Side-chain swaps in a minibinder against Leuconostoc glyoxalase

The target was glyoxalase from Leuconostoc: MRIKNTRVMLYVEDVKVIRDFFVTTLQAEVVAENPLPDDYLNINLKVSEQLELGLFPKAFIAKYSPEVLGPVPSLMFFTEDFDALYEKLGEGREKMNDTFNFADPEGNYYVMAKMPD

The starting minibinder was: EVRIRLDPNLWLVLRLDGDILVVAFEDNDGRPLEVYRIDIPPGQRYVPFVLPYLNDSGVEKQINAEVEIEH

All structures and binding outcomes described here were predicted by computation, and none was measured in an assay.

The first step swapped in P48F, and the binder's predicted hold on the target became tighter. Proline, in the binder's fifth strand, had made no steady contact, whereas phenylalanine grazed target M9, Y11 and V68. Binder N64 gained a hydrogen bond to the backbone of target V68, while binder A65 left target V8. The ring may have helped fill the edge of a largely nonpolar patch. This variant became the template, the best design so far and the basis for further swaps.

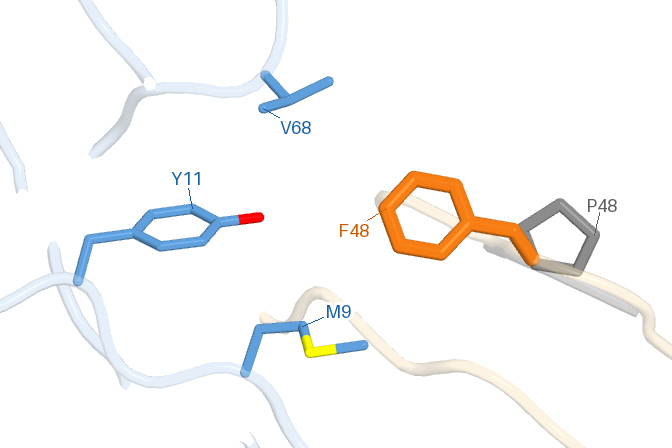
P48F beside target M9, Y11 and V68, with the old side chain gray, the new one orange and target residues blue. Each close-up shows one of several predicted models, with close polar atoms joined by dashes; the description keeps to bonds found in a majority of the models.

The Y53I variant, modelled with the target, seemed no different as a binder. In the fifth strand, a hydrogen bond from tyrosine to the backbone of target S74 gave way to nonpolar contact with target P73, and binder L6 gained a backbone bond to target L75. These changes may have balanced, and the template kept Y53.

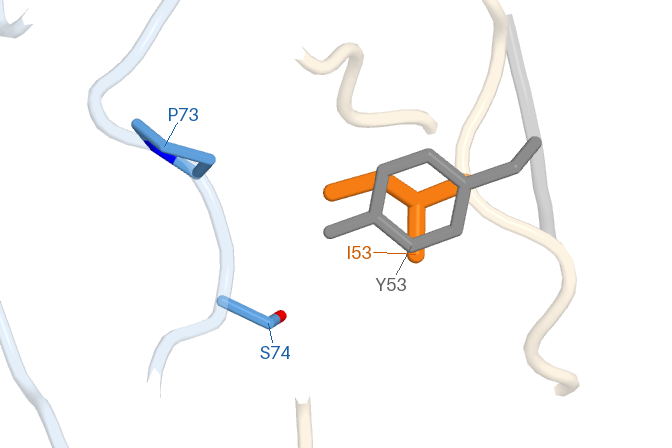
Y53I beside target P73 and S74.

Edited by R5M, the binder was expected to bind just as strongly. Both residues, in the first strand, made a backbone hydrogen bond with target M76 and lay against target M76 and F78. The arginine's charge therefore seemed dispensable, but the swap was not kept.

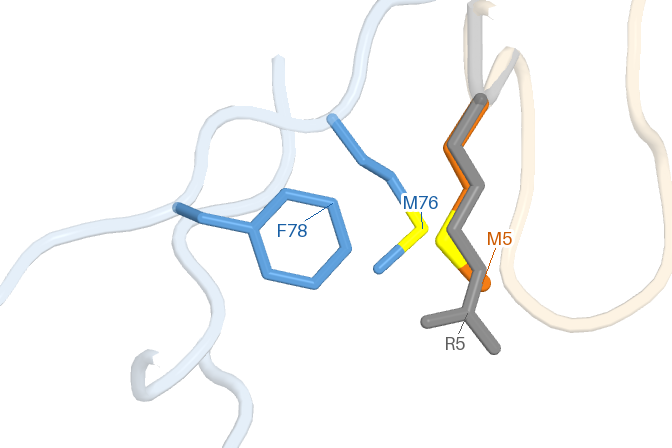
R5M with target M76 and F78.

As a variant of the template, E60F was predicted to be equally effective. In the sixth strand, phenylalanine rested against target P71, which glutamate had only brushed. Aromatic rings often pair well with proline, but this contact brought no evident benefit, and E60 stayed.

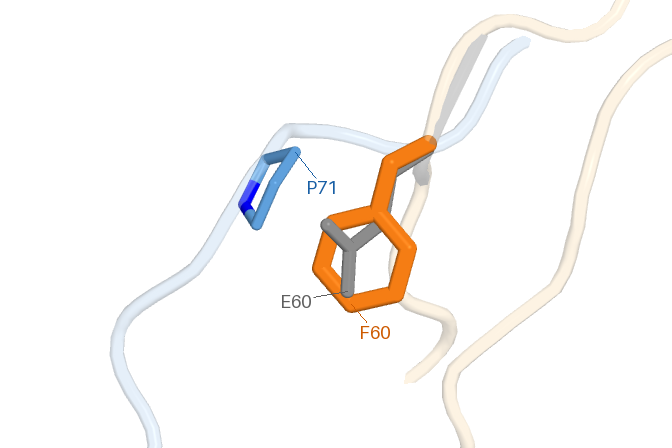
E60F near target P71.

The next step, L16A, left the computed hold neither tighter nor looser. Leucine in the second strand had reached target M1, R2 and I3, while alanine reached only M1. Binder L21 came into contact with target I3, perhaps compensating. The template was unchanged.

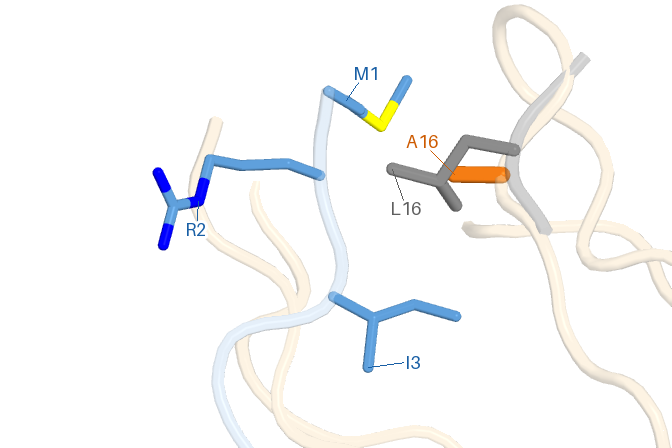
L16A with target M1, R2 and I3.

Modelled in the complex, P8A/I69W appeared to be a weaker binder. Alanine in the loop retained little of the proline's contact with target M76, while tryptophan in the sixth strand met target M1 as isoleucine had. Despite some gains elsewhere, binder I40 lost target M1 and binder E68 no longer nestled against target N5. Either poorer loop packing or crowding by tryptophan could have been responsible, and both swaps were dropped.

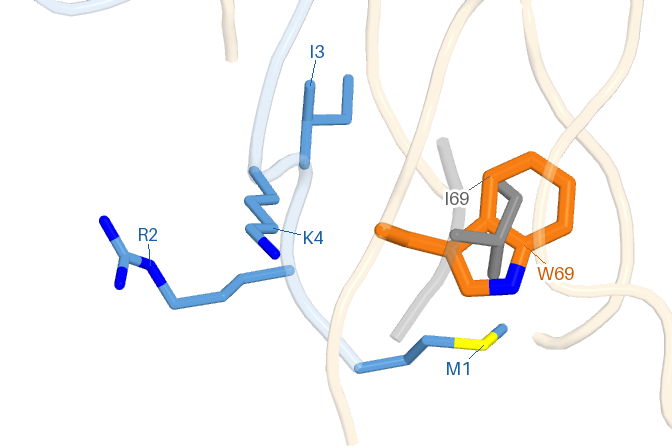
I69W beside target M1, R2, I3 and K4.

With H71L, the binder was predicted to bind as strongly as the template. Either side chain at the binder's C-terminus lay against target M1. Binder I40 lost its contact with that methionine, but binder R45 was no longer close to the like-charged target K4, possibly an even trade. H71 was retained.

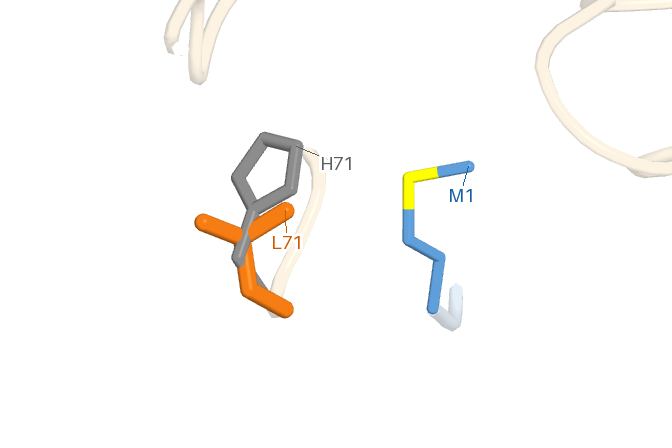
H71L next to target M1.

Compared with the template, N64S was an equally effective binder in the prediction. Serine preserved the sixth strand's backbone bond to target M9, the packing against M9 and Y11, and the hydrogen bond to Y11. It lost the bond to the backbone of target V68, while binder I63 and A65 gained contacts with target P73 and V8, respectively. A small polar residue apparently sufficed, though it was not adopted.

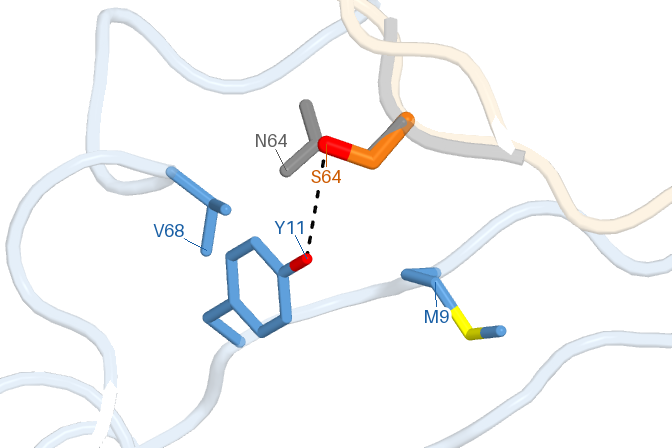
N64S among target M9, Y11 and V68.

The swap L16P made the modelled hold neither tighter nor looser. Proline kept contact with target M1 and I3 but lost R2, and binder L21 again met target I3. Proline often disrupts strands, so this result, together with L16A, suggested a tolerant position. The template kept leucine.

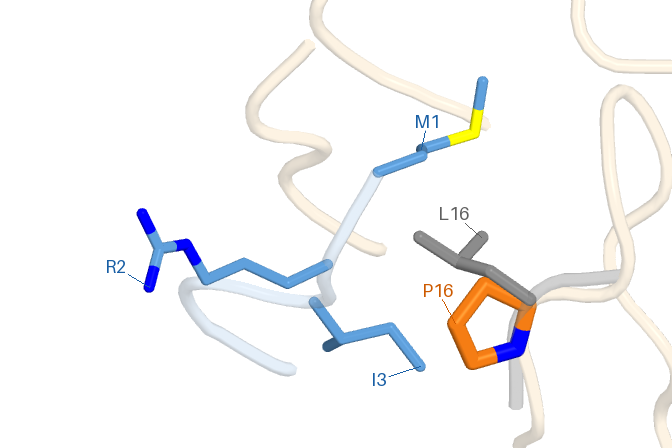
L16P with target M1, R2 and I3.

The R5Q/A24V variant emerged from modelling as a seemingly stronger binder. Glutamine kept the backbone bond and packing with target M76, but in this model lost target F78. Position 24, in the binder's third strand, had no steady target contact before or after. The contacts did not explain the gain. Valine may have stabilized the strand, but neither swap was tested alone. Both entered the template.

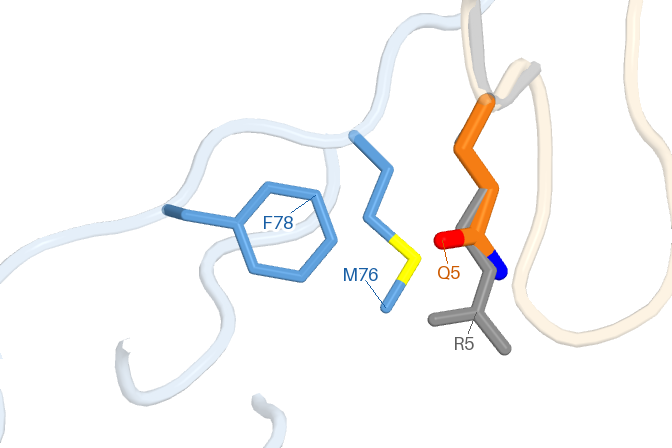
R5Q beside target M76 and F78.

Carrying E66S/E70W, the binder was expected to bind just as strongly as this new template. The sixth strand lost its salt bridges to target R7 and R2 but kept its backbone bonds to both. Serine also gave up contact with target M9, while tryptophan lay along target R2 and K4. That packing, and the separation of binder R45 from target K4, may have offset the losses. Neither swap was kept.

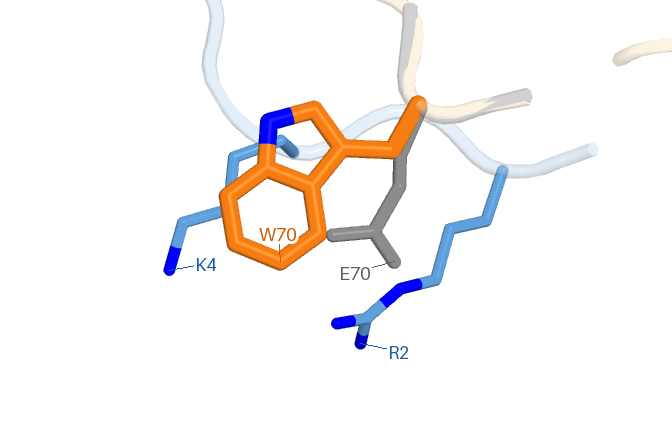
E70W with target R2 and K4.

Relative to the template, Q62W/E70W was predicted to be a far weaker binder. Q62, in the binder's sixth strand, had hydrogen-bonded to the backbones of target V68 and P71 and lain against G70 and P71. The variant could not be placed reliably on the target, so its contacts were unknown. Because E70W had been tolerated alongside E66S, suspicion fell on the bulk at position 62, although no variant isolated it. The pair was discarded.

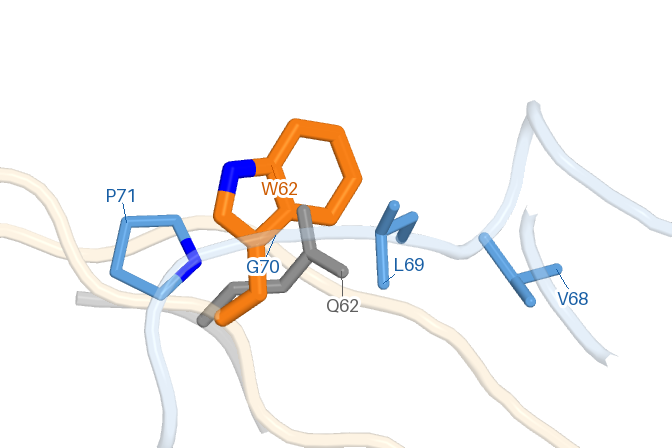
Q62W with target V68, L69, G70 and P71.

The following step introduced N55D, and the predicted hold tightened. Asparagine in the fifth strand had lacked any steady contact, and aspartate only skimmed target S74. However, binder Y53 gained a further hydrogen bond to S74, and binder L6 gained packing against it and a backbone bond to target L75. The benefit may thus have been indirect, through better seating of other residues. N55D joined the template.

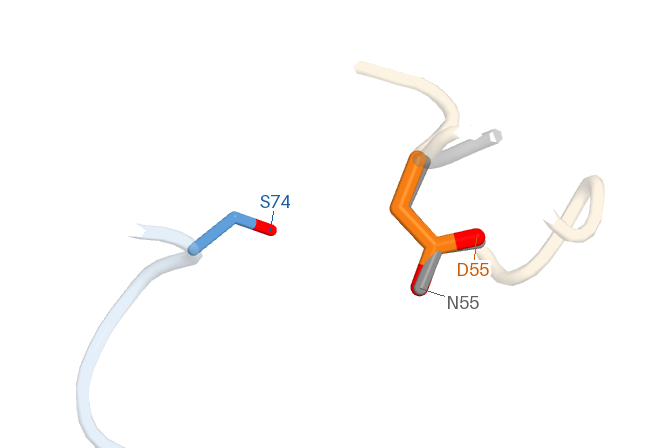
N55D near target S74.

In its modelled complex, D7A/Y53W seemed a far weaker binder. Tryptophan still leaned on target S74 but lost the tyrosine's hydrogen bonds, and binder L6 exchanged its packing there for a hydrogen bond. Alanine in the first strand kept faint contact with target S74 and M76 but not V111. Lost polar bonds or added bulk were plausible causes, yet Y53I had been tolerated in an earlier template, and D7A might have disturbed the binder's fold. Neither swap was carried forward.

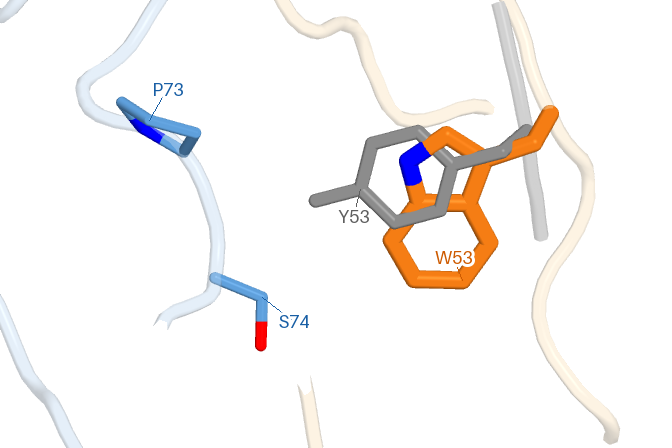
Y53W beside target P73 and S74.

Edited by L21R, the binder was predicted to bind far less strongly. Leucine in the third strand had lightly touched target I3, and arginine made no steady contact. Binder E1 and R3 lost hydrogen bonds to target Q50, and binder Q5 lost target F78, a contact present again in the template. A charge in a probably nonpolar site may have displaced the first strand. L21 stayed.

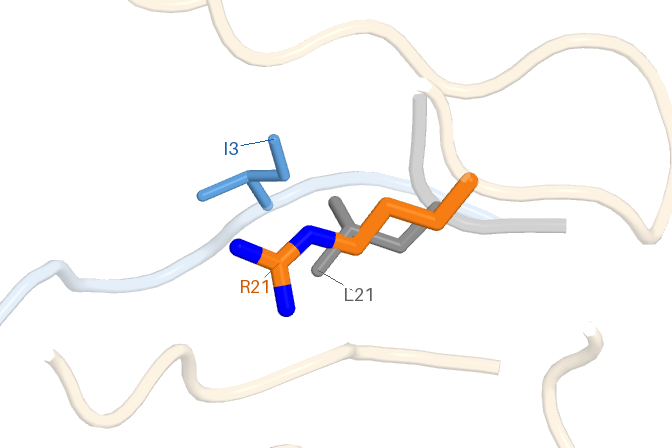
L21R near target I3.

As a variant of the template, V2T/N64I was computed to be a weaker binder. Threonine in the first strand kept contact with target Q50 but lost the nonpolar I3. Isoleucine retained the asparagine's contacts with target M9 and Y11 and added V68, while binder L6 and Y53 lost their packing against target S74. Added polarity at position 2 may have been costly, but the swaps were not separated, and both were dropped.

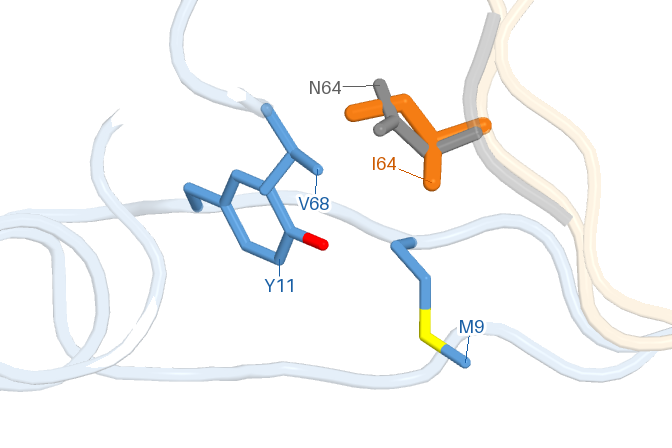
N64I among target M9, Y11 and V68.

The best design overall carried R5Q/A24V/P48F/N55D and was predicted to bind far more strongly than the starting binder: EVRIQLDPNLWLVLRLDGDILVVVFEDNDGRPLEVYRIDIPPGQRYVFFVLPYLDDSGVEKQINAEVEIEH

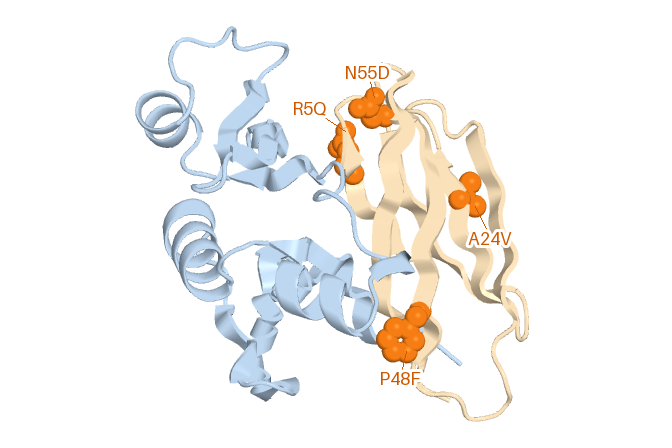
The final complex, with the target pale blue, the binder pale orange and side chains that differ from the start as orange spheres.

Taken together, the predictions favored a binder that paired its strands with the target's backbone. Binder positions 64, 66, 68 and 70 bonded along target R2 to M9, and positions 5 and 6 bonded to target M76 and L75. Nonpolar binder residues, including V2, I4, I63, V67 and I69, covered target M1, I3, V8 and L51. Glutamates at 66, 68 and 70 matched target R7, K4 and R2, although those at 66 and 70 could be replaced together without evident cost. The gains traceable to single swaps came from an aromatic ring at 48 and an aspartate at 55, both at the fringe of the interface, while glutamine at 5 and valine at 24 were favored as a pair.

The predictions also favored keeping leucine rather than arginine at binder position 21. Less certainly, since the evidence came from paired swaps, they favored retaining V2, D7, P8 and a small polar residue at 64, keeping the hydrogen-bonding Y53 and Q62, and avoiding tryptophan at 53, 62 and 69. Binder positions 16, 60 and 71 tolerated the swaps tried but gained nothing from them.